Mutating an antibody Fv against a bacterial glyoxalase

A tryptophan, set in a loop between a proline and an arginine, is the most distinctive residue of this site on a bacterial glyoxalase. The site also takes in largely nonpolar strand residues and a polar stretch of helix.

Target sequence: MNQTSLKVVEIKTFLPAKNFEISKQFYEEIGFTKRSDSDGVAYFCVDNSSFLLQDFYNQELAENLMMHLLVEDVRAWYKNLKSKNIEEKFQVKLTEPEERPWRMIDFVLIDPSGVLWRIGQNI

Starting Fv: VH: QVQLVQSGAEVKKPGASVKVSCKASGYTFTDDAMHWVRQAPGQGLEWMGYIDPEDGKAKYNEKFKGKATMTSDTSASTAYMELSSLRSDDTAVYYCARVLNEGYFEVYWGQGTTVTVSS VL: DIVMTQSPSTLSASVGDRVTITCKASQSVYMDLAWYQQKPGKAPKLLISDSNFLQSGVPSRFSGSGSGTEFTLTISSLQPDDFATYFCQQYFKSPLTFGQGTKLEIK

Predicted structure:
């Protein structure tokens, strides 16, 4: 009768937040746009990428979660984050970009809840 | 089906040189760097460096600069590692390894080549 | 260079035991940590990448955890095939470095 479509619209990860308000401020500061915020879930987007921030925290979940963000210019991202003093402002860790032996330049950013972001550029 | 097949065992005298080969199949040879790792008898593993076969550039662990030379032949899908001025403490098993990271770290090892340097 | 220190150097255990091997880095390597199994005369076999990501074909009794400077490899119920030497390896910063190894022996 009806044709079934298996097209995907979007896939999103749920990220934990030790302090929901601080994490929301952090993600806005580093360049994500908050598109909605209700019932303990905030929807963050940048370009074609997005995730859901939860007002929920489990230490094992947060510290074992790794996000990989591929960008066109990793050094520009690094400079932008450094210029905003995010390490001091949010008590987080940010490493310098390193060229990897698998054709990538990347750096690590730990969010306020312990979630690891690898921000990288294919070369 | 990724396979890295290395050349056979070598016995050399001090002062000689040796060139170990690593022939790749099951993937596009120029897509990933080829690393070299040594393991002296009864010891752990030491990373020696890598060659990127796309541009022919090698990067070396400082410990092996001047000792090792890494090259590749794209038409033969083969990486090479040459050791010069061999000494008895160069006796080891030498592995090639394909290393990539497309979402997660992966490595594929050759079977190893034993190089024995004895007077 | 980032120094990777494994403990214990040798571990004696029986089939069915739960065993844990620890790897410590001299500075943070974040999640850039792999575990290998090596049997005599063979190349190393990758078991776990990115601290906790189990490789295809590796039995589920193997698990990894940790981040930063301290990591563990756990075998929940030791099997006869698991007697081997285990290495950790960091790939956060060149030169890539390995732990000195942990030999797992039958008791």
């Amino acid at each position: 009768m009806n044709q079934t479509s298996l097209k995907v619209v979007e896939i999103k990860t749920f990220l934990p937040a030790k302090n929901f308000e601080i994490s929301k401020q952090f993600y806005e500061e580093i360049g994500f746009t908050k598109r909605s915020d209700s019932d303990g879930v905030a929807y963050f987007c940048v370009d074609n990428s997005s995730f859901l921030l939860q007002d929920f925290y489990n230490q094992e979940l947060a510290e074992n979660l790794m996000m990989h963000l591929l960008v066109e210019d990793v050094r520009a991202w690094y400079k932008n984050l450094k210029s905003k003093n995010i390490e001091e402002k949010f008590q987080v860790k940010l490493t310098e970009p390193e060229e990897r032996p698998w054709r990538m330049i990347d750096f690590v950013l730990i969010d306020p809840s312990g979630v690891l972001w690898r921000i990288g550029q294919n070369i | 089906q990724v396979q890295l097949v290395q050349s056979g065992a070598e016995v050399k005298k001090p002062g000689a040189s040796v060139k170990v080969s690593c022939k790749a199949s099951g993937y596009t040879f120029t897509d990933d760097a080829m690393h070299w790792v040594r393991q002296a008898p009864g010891q752990g593993l030491e990373w020696m460096g890598y060659i990127d076969p796309e541009d022919g550039k090698a990067k070396y662990n400082e410990k092996f600069k001047g000792k090792a030379t890494m090259t590749s032949d794209t038409s033969a899908s083969t990486a090479y590692m040459e050791l010069s001025s061999l000494r008895s403490d160069d006796t080891a098993v030498y592995y090639c390894a394909r290393v990539l990271n497309e979402g997660y770290f992966e490595v594929y090892w050759g079977q190893g080549t034993t190089v024995t340097v004895s007077s | 260079d980032i120094v990777m220190t494994q403990s214990p150097s040798t571990l004696s255990a029986s089939v069915g035991d739960r065993v844990t091997i620890t790897c410590k880095a001299s500075q943070s390597v974040y999640m850039d940590l792999a575990w290998y199994q090596q049997k005599p005369g063979k190349a190393p076999k990758l078991l776990i990448s990115d601290s906790n990501f189990l490789q295809s074909g590796v039995p589920s009794r193997f698990s990894g955890s940790g981040s930063g400077t301290e990591f563990t490899l756990t075998i929940s119920s030791l099997q006869p095939d698991d007697f081997a030497t285990y290495f950790c390896q960091q790939y956060f910063k060149s030169p890539l470095t390995f732990g000195q190894g942990t030999k797992l022996e039958i008791k």

All structures here are predicted, and every change in binding is a model's assessment of them, not a measurement. H: and L: mark the antibody's heavy and light chains, each numbered sequentially; target residues have no prefix. Each variant is built on and compared with the parent, the best design so far.

1. What does H:L100I + L:N52D + L:Y91D do? H:L100 grazes W102, L:Y91 rests against the same tryptophan, and L:N52 hydrogen-bonds to N64.

Prediction: The variant is a poorer predicted binder and is dropped. It yields no reliable structure from which to read contacts. Swapping an aromatic ring for a charge beside W102 is a plausible cost, but the three mutations cannot be separated.

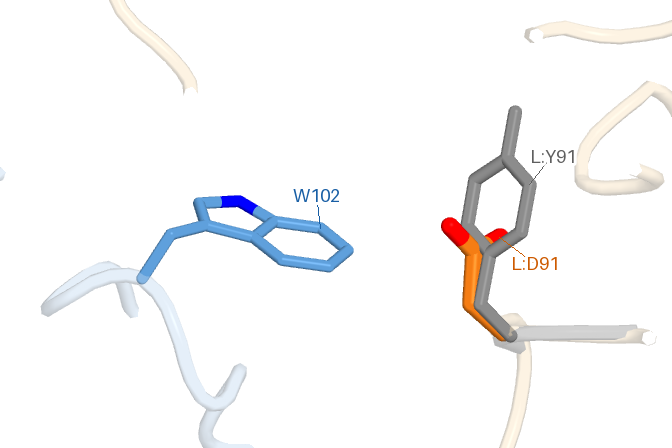
L:Y91D beside W102, with the old side chain in gray, the new one in orange and the target residue in blue. Each close-up shows one of several predicted models, with close polar atoms joined by dashes; the text goes by what most predictions agree on, which may be fewer bonds.

2. How does L:N52Y fare, replacing the CDR-L2 asparagine that hydrogen-bonds to N64?

Prediction: Predicted binding is about the same, and the parent stays. The tyrosine only brushes N64, which suggests that the original hydrogen bond contributes little.

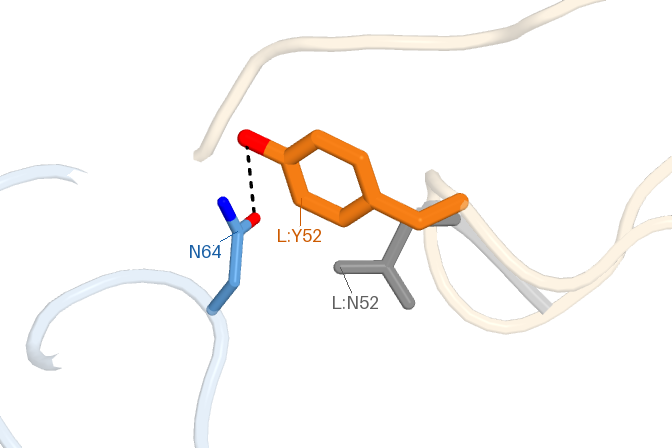
L:N52Y with target residue N64.

3. In CDR-L1, L:M31 lies against the strand residues M66 and L116. What follows from L:M31R?

Prediction: This is a predicted gain, and the variant becomes the parent. Arginine keeps the M66 contact, gives up L116 and hydrogen-bonds to N64, while L:D50 loses its contact with M66. A long aliphatic stem with a polar tip may suit this border between nonpolar and polar surface, at least in this parent.

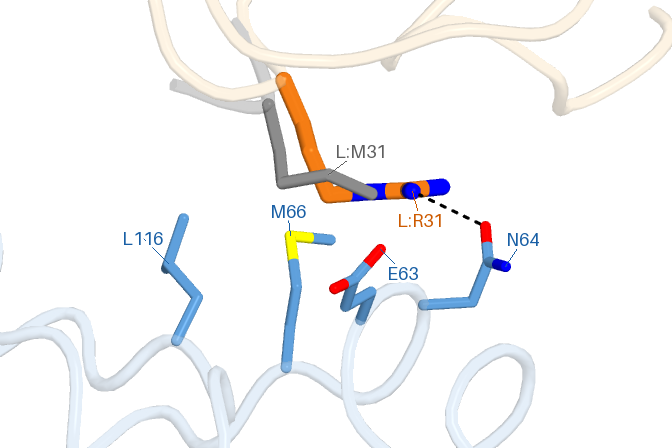
L:M31R among E63, N64, M66 and L116.

4. H:V99 in CDR-H3 only just reaches P101 and W102. What is the effect of H:V99I?

Prediction: Modelled binding hardly moves, so the mutation is not kept. The longer side chain does settle against W102, but that contact alone seems to be worth little.

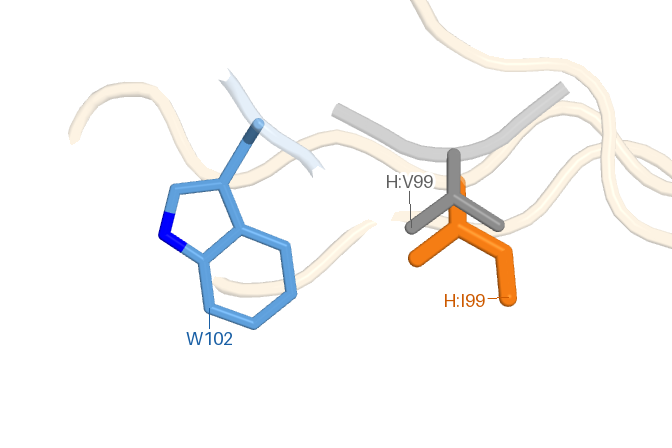
H:V99I next to W102.

5. What happens with H:N101I, at a CDR-H3 asparagine that presses against W102?

Prediction: The mutation is predicted to weaken binding, and asparagine stays. The complex cannot be modelled with confidence, so contacts offer no explanation. A branched, nonpolar side chain may fit this loop poorly.

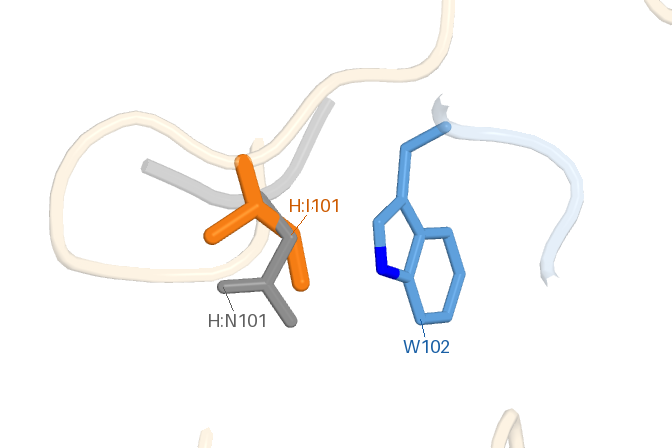
H:N101I next to W102.

6. L:Y30 covers T95, V108, I110 and L116. L:F92 contacts T95 and makes a backbone hydrogen bond to R100, and L:S94 skims E98. How does L:Y30E + L:F92Y + L:S94A compare?

Prediction: It is predicted to bind worse and is set aside, with no dependable binding geometry. Placing glutamate on a mostly hydrophobic patch is a likely penalty, though the other two mutations may contribute.

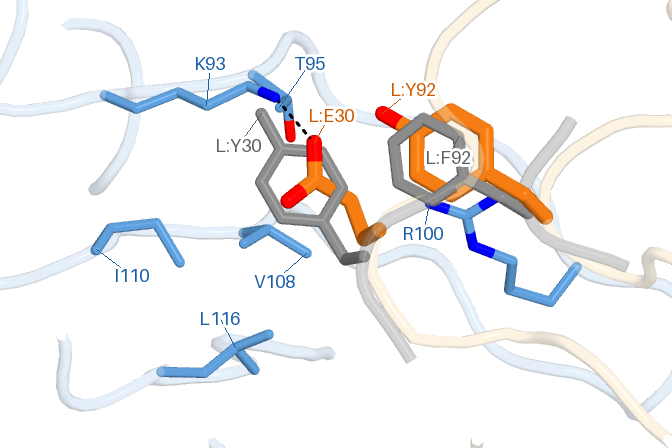
L:Y30E and L:F92Y with target residues K93, T95, R100, V108, I110 and L116.

7. What comes of H:D52L + H:N101G + L:L96P? H:D52 forms a salt bridge with R103, H:N101 leans on W102, and L:L96 has no consistent target contact.

Prediction: The result is a predicted loss, and the parent stands. Leucine touches R103 without pairing with its charge, glycine scarcely reaches W102, and proline makes no stable contact. Elsewhere, H:H35 gains a hydrogen bond to the P101 backbone, L:F92 packs against R100, and the bond from L:R31 shifts to the backbone of N64. The lost salt bridge and tryptophan packing may outweigh these additions.

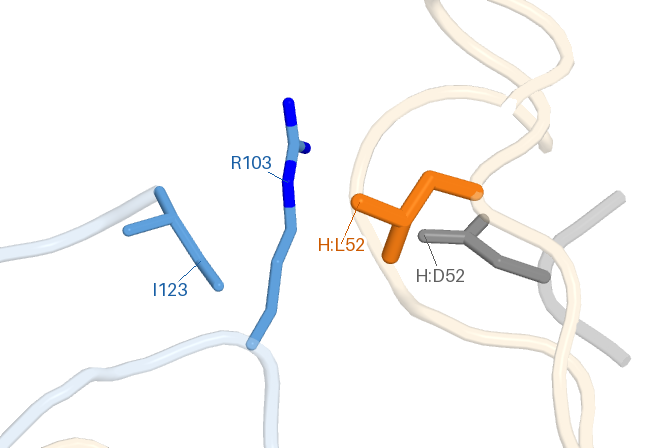
H:D52L with R103 and I123.

8. H:F105 sits against W102, L:R31 engages N64 and M66, and L:K93 lightly touches E98 and R100. Where does H:F105L + L:R31M + L:K93H leave the design?

Prediction: Predicted binding is essentially level, and the parent is retained. Leucine still meets W102, methionine returns to M66 and L116, and histidine both packs against and hydrogen-bonds to E98. Since arginine earlier outperformed methionine, the other mutations may be offsetting the reversion.

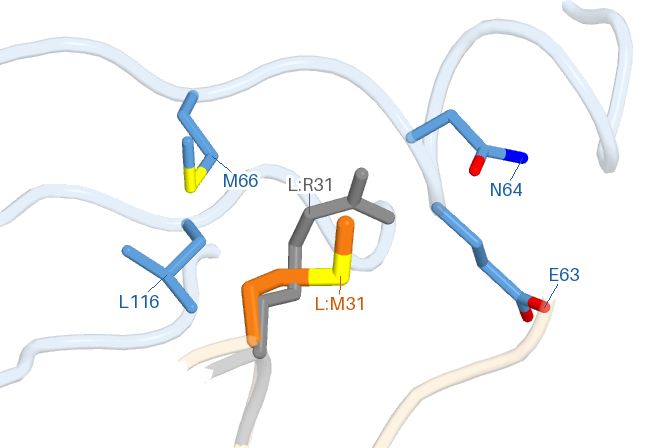
L:R31M among E63, N64, M66 and L116.

9. What does L:F92I do in CDR-L3, where phenylalanine rests on T95 and makes a backbone hydrogen bond to R100?

Prediction: It gives a poorer predicted binder and is discarded. The backbone bond survives, but the T95 contact disappears. H:V99 now meets W102 and L:S94 makes a backbone hydrogen bond to E98, without making up the difference. Isoleucine probably lacks the ring's reach toward T95.

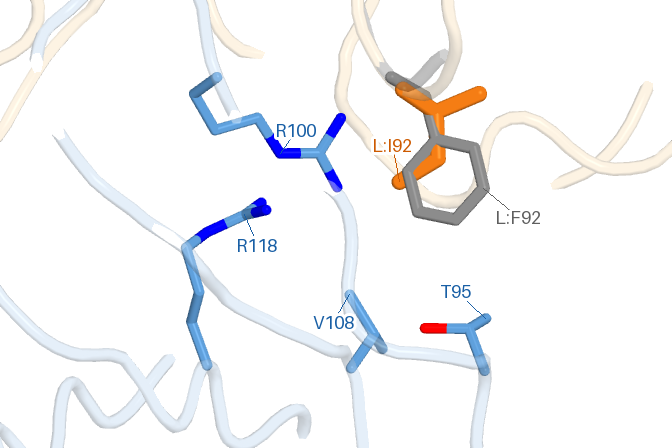
L:F92I with T95, R100, V108 and R118.

10. L:S94 makes only glancing contact with E98. What about L:S94T?

Prediction: There is no clear change in predicted binding, and serine stays. Threonine brushes P101 instead, H:V99 gains contact with W102, and L:Y30 loses L116. These small shifts may cancel.

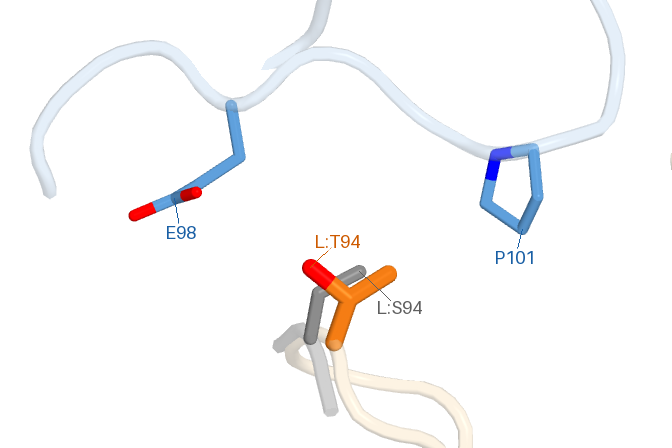
L:S94T with E98 and P101.

11. How does L:R31P behave, given that the arginine hydrogen-bonds to N64 and lies along M66?

Prediction: Proline is predicted to weaken binding and is not adopted. It contacts only L116, and neighbouring L:Y30 loses T95, V108 and I110, although H:V99 gains W102 and L:D32 gains a salt bridge with R100. Proline's constrained backbone may reshape CDR-L1 and pull the tyrosine off its patch.

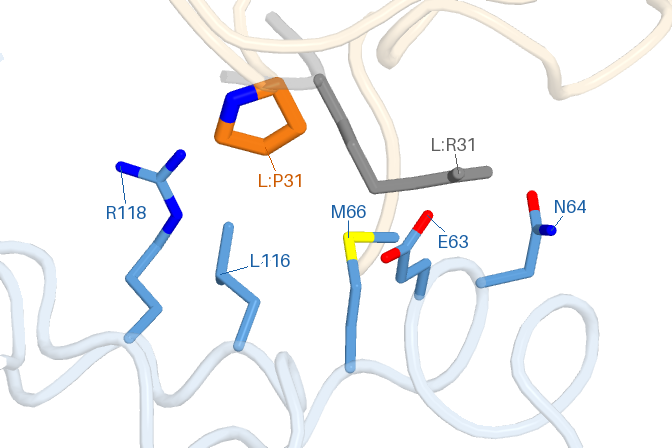
L:R31P among E63, N64, M66, L116 and R118.

12. What does H:A33Y + H:V99I + H:E102G do? H:A33 in CDR-H1 hardly reaches P101, H:V99 grazes P101 and W102, and H:E102 has no lasting target contact.

Prediction: The variant is predicted to bind far better and becomes the parent. Tyrosine spreads across P101, W102 and R103, isoleucine meets P101, and glycine has no regular partner. H:H35 hydrogen-bonds to the P101 backbone, L:D32 pairs with R100, and L:L96 gains contact with P101 as H:Y50 loses it. A large ring filling space against the loop is a plausible explanation. H:V99I was neutral alone, but neither of the other mutations is isolated, so the credit belongs to the set.

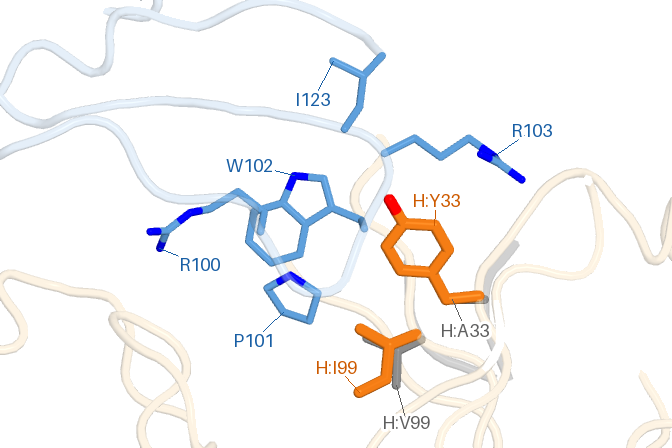
H:A33Y and H:V99I with R100, P101, W102, R103 and I123.

13. H:E106 in CDR-H3 makes no persistent contact with the target. What is the effect of H:E106Q?

Prediction: Binding is predicted to stay much the same, and the parent is kept. Glutamine finds no partner either, so this charge appears to matter little.

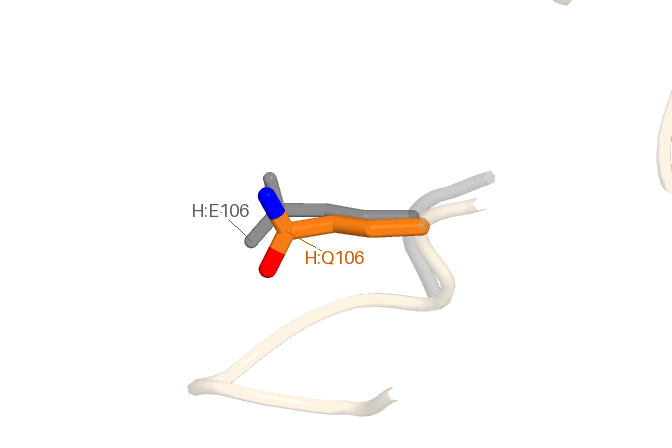
H:E106Q, with no target residue near enough to be drawn.

14. H:D31 makes a backbone hydrogen bond to R103, H:D32 skims that arginine, and H:N101 abuts W102. How does H:D31T + H:D32R + H:N101Y fare?

Prediction: A large predicted loss leaves the parent in place. Each new residue keeps its predecessor's contact, but H:Y33 loses W102 while H:I99 gains it, and the salt bridge from L:D32 to R100 breaks. Removing two acids and adding a positive charge near R103 may be unfavourable, and the new tyrosine may crowd W102. Neither effect is tested alone.

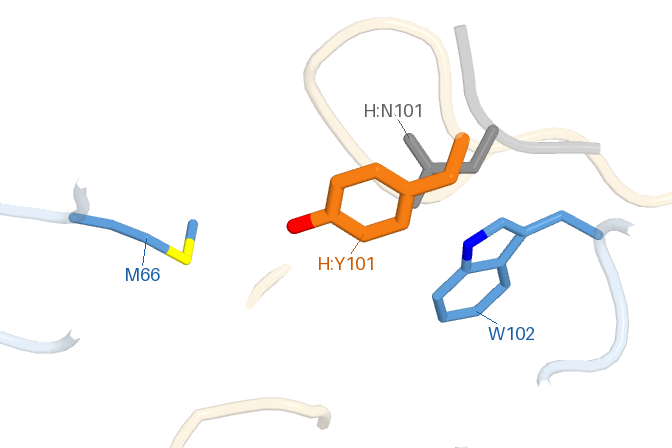
H:N101Y with M66 and W102.

15. In the current parent, L:R31 lies against M66 but lacks its earlier hydrogen bond to N64. What follows from L:R31D?

Prediction: The variant is a comparable predicted binder, and arginine is retained. Aspartate scarcely contacts M66. Tolerance of a charge reversal suggests that this parent depends little on the arginine.

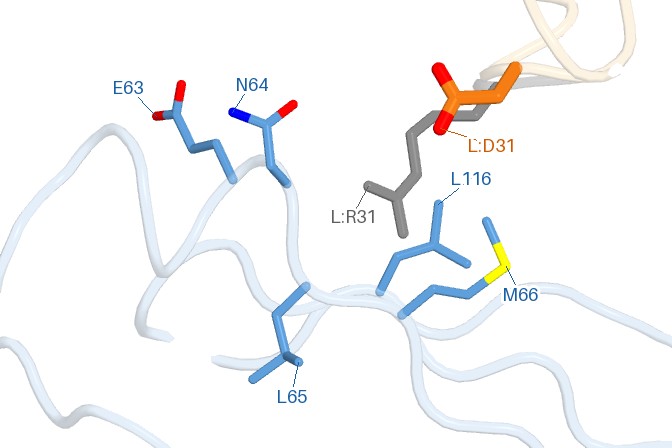
L:R31D among E63, N64, L65, M66 and L116.

The best design carries H:A33Y + H:V99I + H:E102G + L:M31R. It is predicted to bind far better than the starting Fv, and its interface is modelled with moderate confidence.

Final Fv: VH: QVQLVQSGAEVKKPGASVKVSCKASGYTFTDDYMHWVRQAPGQGLEWMGYIDPEDGKAKYNEKFKGKATMTSDTSASTAYMELSSLRSDDTAVYYCARILNGGYFEVYWGQGTTVTVSS VL: DIVMTQSPSTLSASVGDRVTITCKASQSVYRDLAWYQQKPGKAPKLLISDSNFLQSGVPSRFSGSGSGTEFTLTISSLQPDDFATYFCQQYFKSPLTFGQGTKLEIK

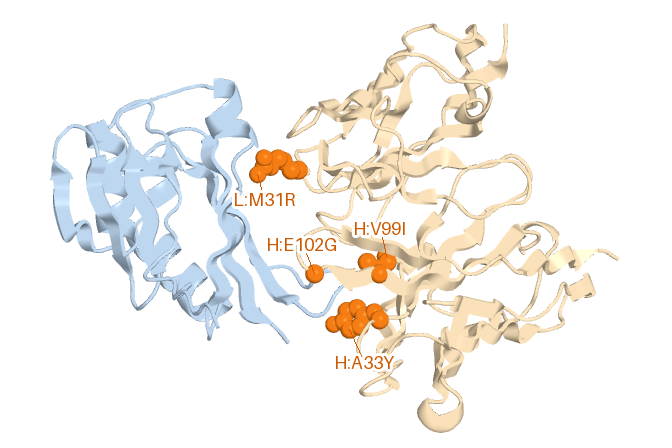
The whole final complex, with the target pale blue, the binder pale orange and side chains that differ from the start as orange spheres.

The predictions favour a binder that closely surrounds the target loop from R100 to R103. They prefer tyrosine at H:33 in combination with H:I99 and H:G102, with H:H35 and L:L96 also meeting P101, and H:N101, H:F105 and L:Y91 around W102. Acids match the target's arginines: H:D52 and H:E54 pair with R103, and L:D32 with R100 and R118. On the strands, the predictions favour aromatic rings, with L:Y30 over the hydrophobic patch and L:F92 against T95.

They disfavour proline at L:31 and isoleucine at L:92 or H:101; indeed, every variant that replaces H:N101 is a predicted loss. Evidence from combined mutations, which is less direct, also argues against removing acids near R103 or putting acids in place of L:Y30 and L:Y91. The single substitutions tried at L:52, L:94 and H:106 make little predicted difference.